# Mutating a nanobody against the thioredoxin domain of ERp44

The starting design was a 121-residue nanobody that could not be placed reliably on its target, the thioredoxin domain of bovine endoplasmic reticulum resident protein 44 (ERp44). All structures and outcomes here were predicted by computer, not measured in experiments.

Target sequence: EIISLDTENIDDILNNADVALVNFYADWCRFSQMLHPIFEEASNVIKEEYPNANQVVFARVDCDQHSDIAQRYRISKYPTLKLFRNGMMMKREYRGQRSVKALADYIRQ

Starting binder: QVQLVESGGGLVQAGGSLRLSCAASGRSDSIRAMGWFRQAPGKEREFVAVVRWRGGKTDYAHSVKGRFTISRDNAKNTVYLQMNSLKPEDTAVYYCAVYMPHDGDSAEKYWGQGTQVTVSS

The predicted pose of the binder on its target:
Amino acid sequence: EIISLDTENIDDILNNADVALVNFYADWCRFSQMLHPIFEEASNVIKEEYPNANQVVFARVDCDQHSDIAQRYRISKYPTLKLFRNGMMMKREYRGQRSVKALADYIRQ
Amino acid sequence: QVQLVESGGGLVQAGGSLRLSCAASGRSDSIRAMGWFRQAPGKEREFVAVVRWRGGKTDYAHSVKGRFTISRDNAKNTVYLQMNSLKPEDTAVYYCAVYMPHDGDSAEKYWGQGTQVTVSS
Repeated sequence: EIISLDTENIDDILNNADVALVNFYADWCRFSQMLHPIFEEASNVIKEEYPNANQVVFARVDCDQHSDIAQRYRISKYPTLKLFRNGMMMKREYRGQRSVKALADYIRQ
Repeated sequence: QVQLVESGGGLVQAGGSLRLSCAASGRSDSIRAMGWFRQAPGKEREFVAVVRWRGGKTDYAHSVKGRFTISRDNAKNTVYLQMNSLKPEDTAVYYCAVYMPHDGDSAEKYWGQGTQVTVSS
């Protein structure tokens, strides 16, 4: 299941997850639309391997509806995938292939 | 390189209307969407409205729905924001945004310089 982040829940969700992969997206963007089903399937694969709640979280942010969150994390292109470990955002965004296997492998590292 | 030129801002009394325009030039042949954001003093920039360039589907912030209308003219690469029933809380710098393809599988947002809208009581 993919958690939709907003200003009310983002800090709690990210701080309580060992690992979170966050999809910063814009609904009008074709590239974001193409990523959505891949991102969802990757979350299903990882959920089977890491079933404990909050161990690995897949989340998303609508960056037009939550422009303050996009500004906070300096997101200017869509989609942008960012990994968080124990609440800390990794400096580099995910730059790999947008496939179920590649996303799952990225999480298993 | 895309360039955005906003116009139409100004001072208006509450209940009045303004129409904002934003023309894109440069890399305008691959526009994905155009929209408007606004930033009041001391606040974060917030979404106002967007129109998809293909198909013309629109979306609005809840606070402006029913009062503001976004439209586009694809031939002129121009987006408009008709602002009716203006309230003092609509006072802000209004920024045009354009969404362009970026290398790989992404789109990037570019900003105009902004136009001031002031709504007096």

Residues are numbered sequentially along each chain, not by an antibody convention. All mutations were in the binder.

1. The first variant changed Asp59 to Pro in CDR2, and Tyr99 to Asp and Gly104 to Ile in CDR3. Carrying these mutations, the binder was predicted to bind about as well as the starting design, which remained the current lead. Neither had a settled position from which to read contacts.

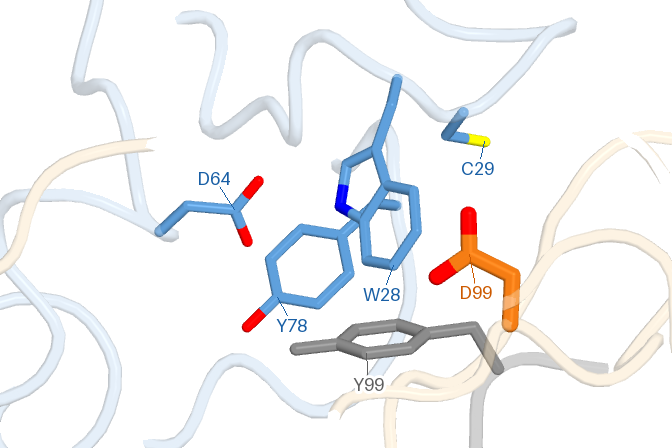
Tyr99 to Asp, with the old side chain gray, the new one orange, and target Trp28, Cys29, Asp64 and Tyr78 blue. In every panel, a dashed line is a polar contact in that particular model; a bond that most other predictions lack is treated as absent in the text.

2. Ser106 in CDR3, with no assignable partner, was changed to Val. In this variant, the modelled interaction was weakened, and the mutation was dropped. The placement stayed too uncertain to suggest why.

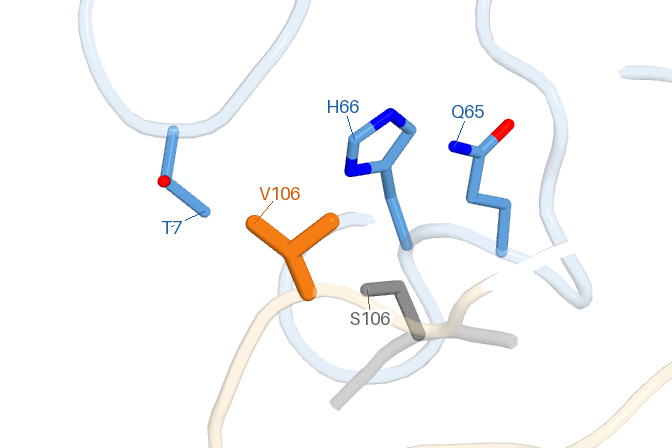
Ser106 to Val near target Thr7, Gln65 and His66, with the old binder laid onto the new pose.

3. Arg52 to Lys in CDR2 was combined with Tyr99 to Ala and Glu108 to Tyr in CDR3. Predicted binding got worse, and the lead stood. Again, no dependable contacts explained the result.

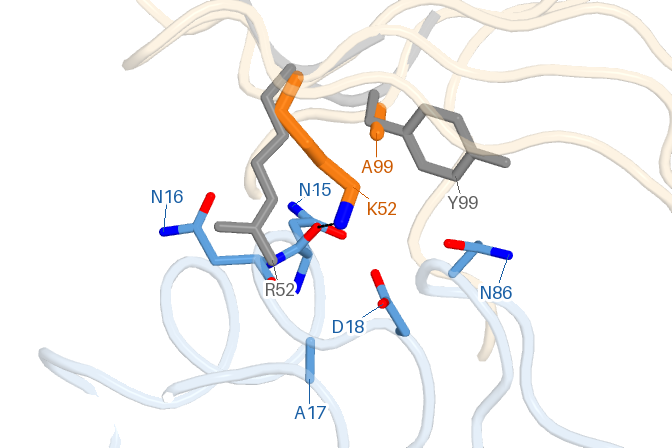
Arg52 to Lys and Tyr99 to Ala near target Asn15, Asp18 and Asn86, with the old binder laid onto the new pose.

4. Tyr99, still without defined contacts, was changed to Ile alone. This sent predicted binding down relative to the current lead. The variant found no clear position either and was discarded.

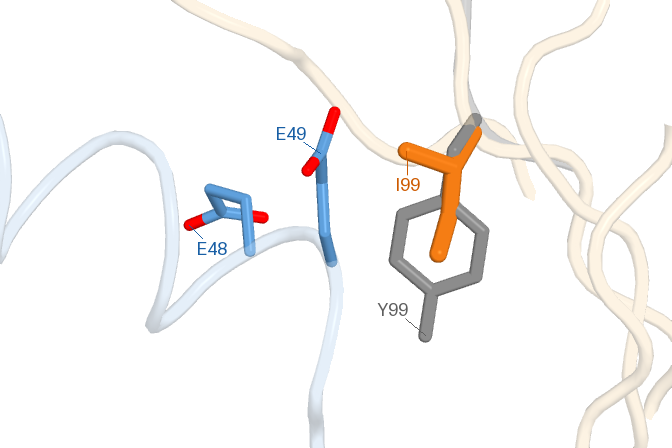
Tyr99 to Ile near target Glu48 and Glu49, with the old binder laid onto the new pose.

5. Arg32 in CDR1, also without a known partner, was changed to Glu. Carrying Glu32, the nanobody was predicted to be a far stronger binder, and it became the current lead. It now had a defined position, with Glu32 forming a salt bridge to target Arg30. Reversing the charge plausibly replaced repulsion between two arginines with attraction.

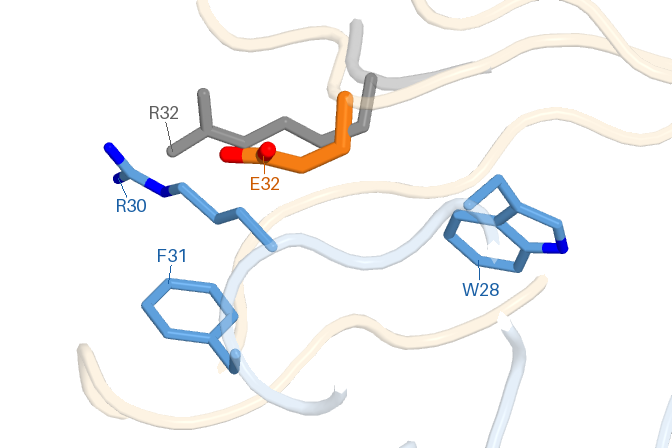
Arg32 to Glu beside target Trp28, Arg30 and Phe31.

6. CDR3 received His102 to Tyr, Ser106 to Asn and Ala107 to Leu. His102 and Ser106 had rested against target Lys77, while Ala107 touched target Trp28 and shared a backbone hydrogen bond with Tyr78. In this variant, the modelled interaction was greatly weakened, and the lead was kept. The binder lost its defined position, perhaps because the larger side chains crowded the interface.

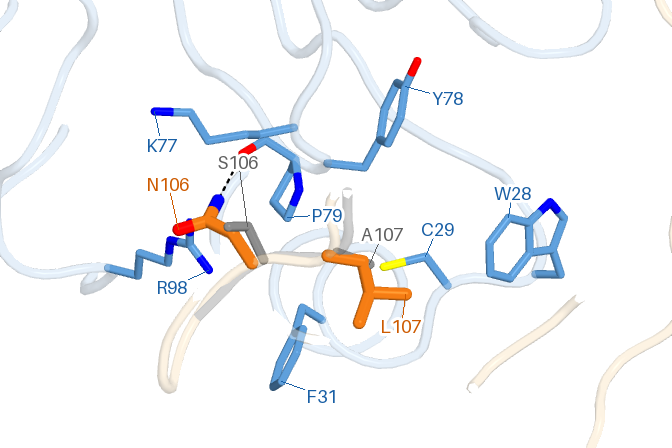
Ala107 to Leu and Ser106 to Asn among target Trp28, Phe31, Lys77 and Tyr78.

7. Ala107 to Val was paired with Lys109 to Arg in CDR3. Ala107 had lain against target Trp28, and Lys109 had met target Tyr78 and formed a salt bridge with Asp64. Predicted binding got better, and both mutations were carried forward. Val107 kept its backbone bond and reached target Cys29, Phe31 and Tyr78. Arg109 kept the salt bridge and added hydrogen bonds to target Tyr78 and the backbones of Cys63 and Ser76. Fuller nonpolar packing, richer hydrogen bonding or both could have helped.

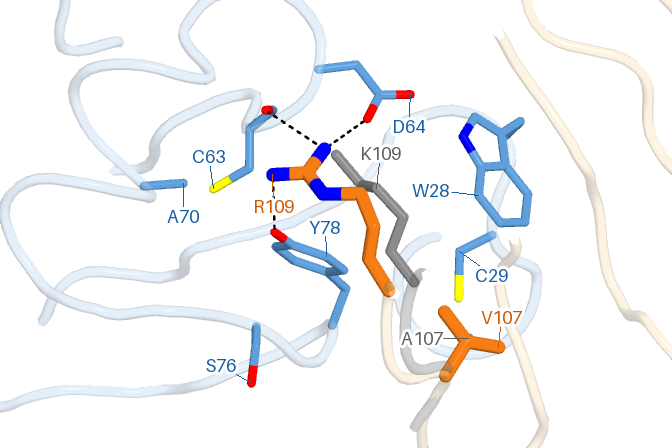
Ala107 to Val and Lys109 to Arg with target Trp28, Cys29, Asp64, Ser76 and Tyr78.

8. Ser28 to Ile in CDR1 joined Tyr99 to Ser and Asp105 to Trp in CDR3. Ser28 had no lasting contact, Tyr99 touched target Trp28 and Tyr78 and hydrogen-bonded to Asp64, and Asp105 formed a salt bridge with target Arg98. The set brought predicted binding up and gave the new lead. Ile28 made no lasting contact either, and Ser99 touched only target Trp28. Trp105 gave up the salt bridge but retained packing and a backbone hydrogen bond with Arg98. Binder Glu32 also settled against target Trp28, so the gain may have come from an adjusted overall fit.

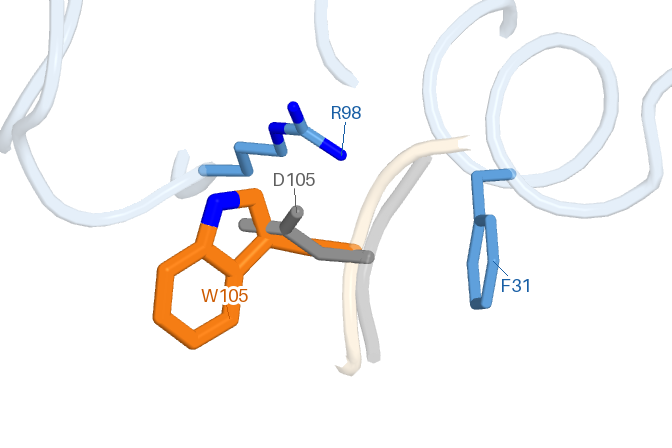
Asp105 to Trp beside target Phe31 and Arg98.

9. Arg109 was changed to His. The arginine had engaged target Trp28, Asp64, Ser76 and Tyr78. Carrying His109, the binder was expected to be far weaker and was set aside. Histidine still met both aromatic residues but lost the Asp64 salt bridge and Ser76 backbone bond. Being shorter and mostly uncharged, it was probably a poor partner for the aspartate.

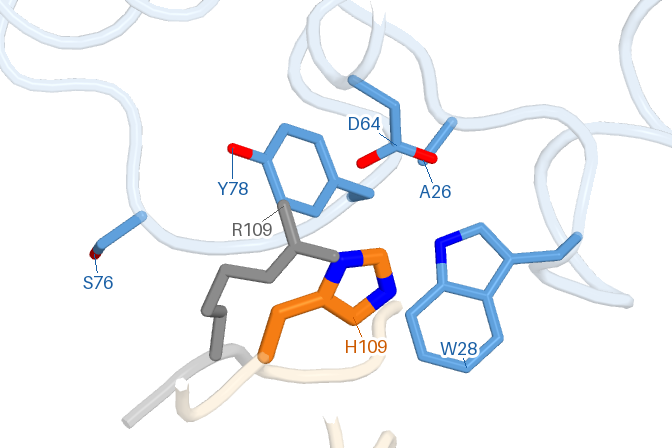
Arg109 to His among target Trp28, Asp64, Ser76 and Tyr78.

10. Asp103 in CDR3, which only grazed target Phe31, was changed to Gln. In this variant, the modelled interaction was roughly preserved, and the lead did not change. Gln103 had no persistent partner, suggesting that the charge here mattered little.

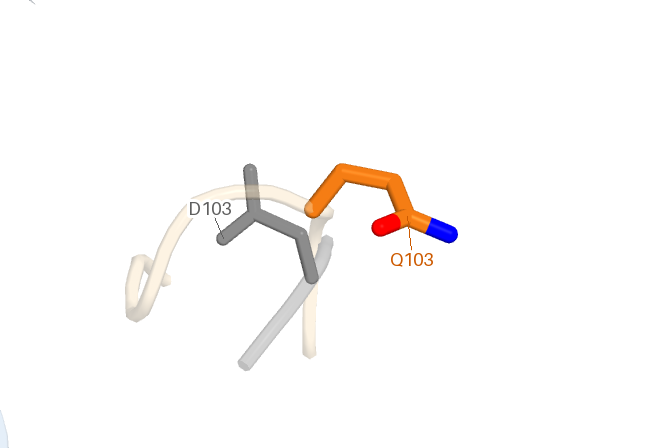
Asp103 to Gln, with no target residue close enough to be drawn.

11. His102 to Gly, Asp103 to Gly and Trp105 to Ile altered residues lying by target Lys77, Phe31 and Arg98, respectively. Predicted binding got much worse, and none was kept. Neither glycine held a contact, although Ile105 still engaged Arg98 and also met Phe31. Lost histidine packing or a floppier loop might have been responsible, but the mutations were not separated.

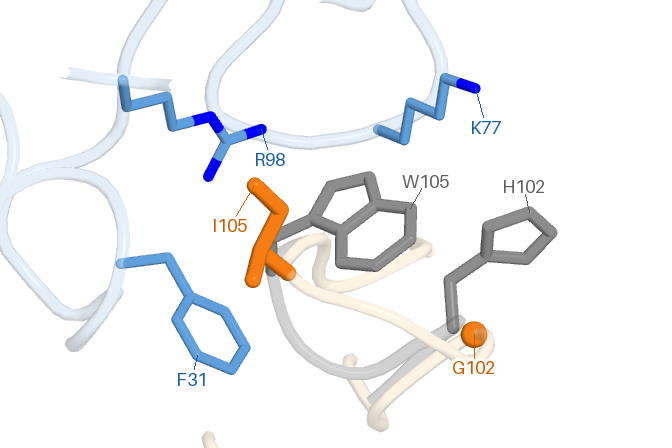
Trp105 to Ile and His102 to Gly with target Phe31, Lys77 and Arg98.

12. Arg52 to His, Ser99 to Leu and Glu108 to Lys came next. Arg52 and Ser99 had bordered target Trp28, and Glu108 had rested on target Ser76 and Lys77. Together they took predicted binding far below the current lead and were discarded. Binder positions 32, 52 and 99 all loosened or lost their contact with Trp28. Lys108 also parted from target Lys77, possibly through charge repulsion.

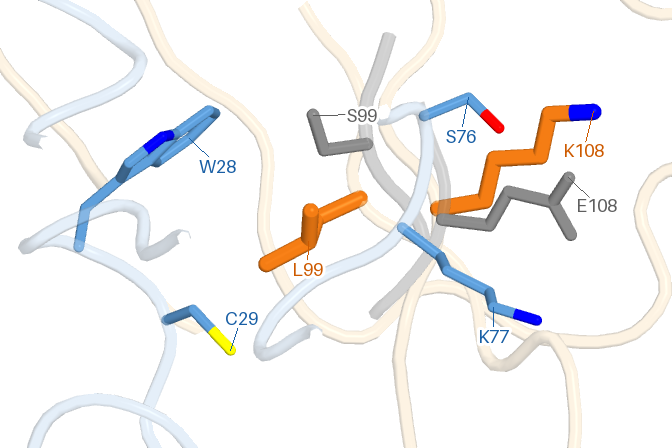
Glu108 to Lys and Ser99 to Leu with target Trp28, Cys29, Ser76 and Lys77.

13. Ser99, against target Trp28, was changed to Ile alone. Carrying Ile99, the binder was predicted to be far weaker, so serine stayed. Isoleucine still touched Trp28, but binder Glu32 and Ala33 no longer did, and framework Phe37 left target Ser67. Since earlier leads had accommodated tyrosine, branching or lack of polarity seemed a likelier cause than size alone.

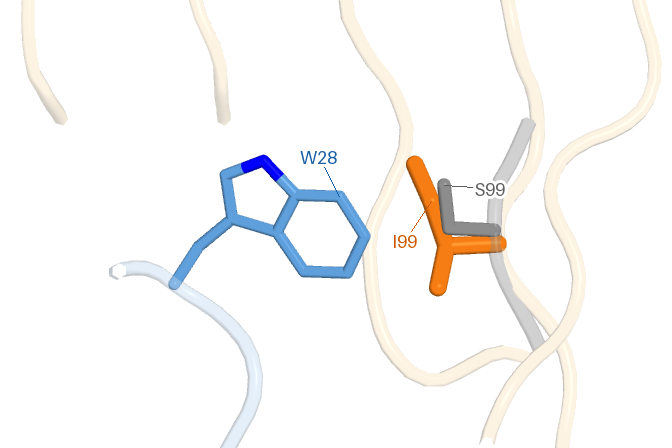
Ser99 to Ile beside target Trp28.

14. Arg54 to Asp in CDR2 accompanied Ser106 to Val. Arg54 had sat near the like-charged target Arg30, and Ser106 had brushed target Phe31, Lys77, Tyr78 and Pro79. In this variant, the modelled interaction was weakened, and the lead stood. Asp54 found no partner, while Val106 pressed against Lys77 and Tyr78. Binder His102 lost its contact with Lys77, but otherwise the contacts did little to explain the decline.

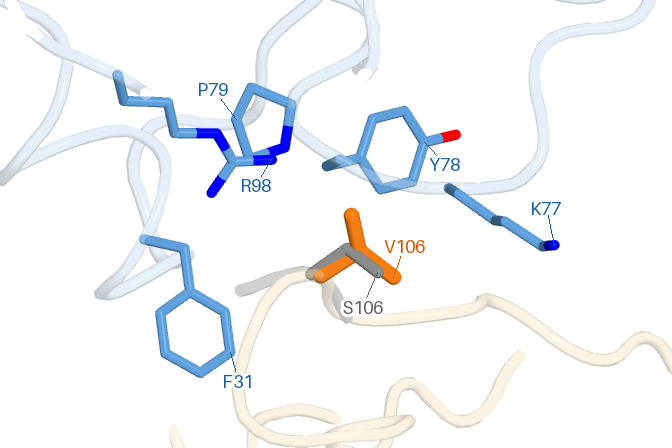
Ser106 to Val among target Phe31, Lys77, Tyr78 and Pro79.

15. Ser106 to Val was combined with Asp103 to Pro and, in CDR2, Thr58 to Ala. The old residues had made glancing contacts at most. Predicted binding got better, and this variant became the current lead. Val106 again met target Lys77 and Tyr78, and framework Arg45 gained a backbone hydrogen bond with target Asp68. Ala58 and Pro103 held no contacts, though proline may have stiffened CDR3. Given the earlier declines with Val106, any benefit from it apparently depended on context.

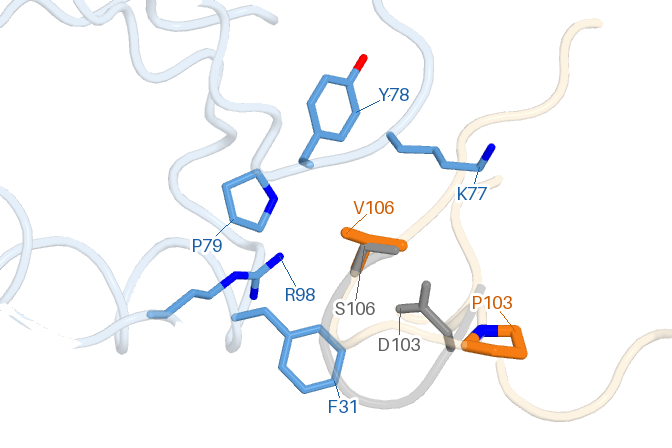
Ser106 to Val and Asp103 to Pro with target Phe31, Lys77, Tyr78 and Arg98.

16. Ser99 to Tyr, His102 to Pro and Val107 to Ser were made together. Ser99 had touched target Trp28, His102 had touched target Lys77, and Val107 had covered target Trp28, Cys29 and Phe31. These mutations sent predicted binding sharply down and were dropped. No reliable placement remained, so lost nonpolar packing or a distorted loop could only be conjectured.

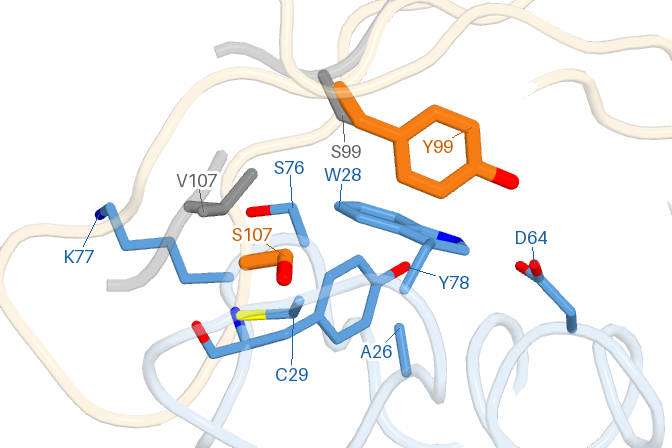
Val107 to Ser and Ser99 to Tyr near target Trp28, Cys29, Asp64 and Tyr78, with the variant laid onto the earlier design's pose.

17. Ser30 in CDR1, which had no regular contact, was changed to Arg. Carrying this mutation, the binder was predicted to be little different from the current lead, which was retained. The arginine also went unpartnered, suggesting a position outside the interface.

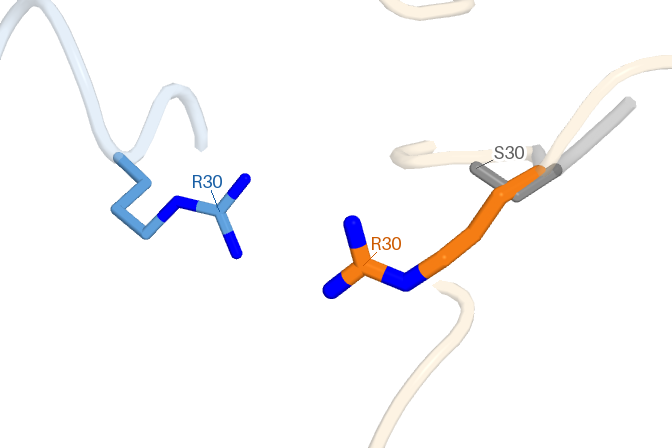
Binder Ser30 to Arg, shown with target Arg30.

The best design was variant 15, which had a confidently modelled interface and was predicted to bind far better than the start. It carried the new residues Ile28, Glu32, Ala58, Ser99, Pro103, Trp105, Val106, Val107 and Arg109.

Final binder: QVQLVESGGGLVQAGGSLRLSCAASGRIDSIEAMGWFRQAPGKEREFVAVVRWRGGKADYAHSVKGRFTISRDNAKNTVYLQMNSLKPEDTAVYYCAVSMPHPGWVVERYWGQGTQVTVSS

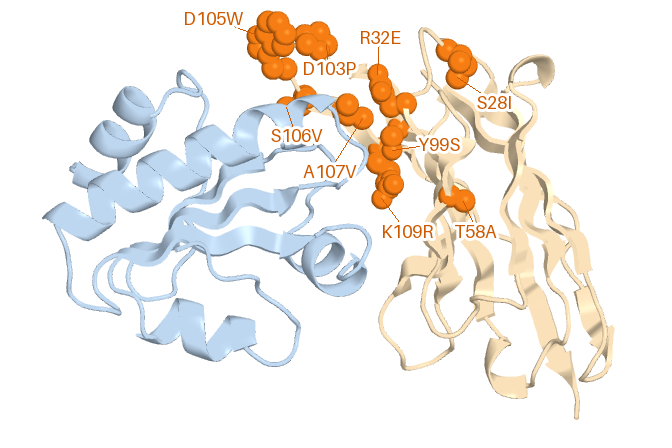
The final complex, with the target pale blue, the binder pale orange and side chains that differ from the start as orange spheres.

The predictions favored a binder that surrounded target Trp28 with Glu32, Ala33, Val50, Arg52, Ser99 and Val107. Glutamate in place of arginine at 32 was the only gain traced to a single mutation, although its initial salt bridge was absent from the final interface. Framework Phe37, Glu44, Arg45 and Phe47 covered target Asp64 and the helix bearing Ser67, Asp68 and Gln71.

In CDR3, the predictions favored backbone hydrogen bonds with target Ser76, Tyr78 and Arg98, a compact nonpolar side chain at 107, and a long, positive one at 109 to reach target Asp64. His102, Val106 and Glu108 lay against target Lys77, and Trp105 against target Phe31, while binder positions 30 and 103 tolerated change. The clearest things to avoid were Ile at 99 and His at 109. Less certainly, because they came in groups, the predictions also disfavored Leu at 99, glycines at 102 and 103, Leu or Ser at 107, and Lys at 108.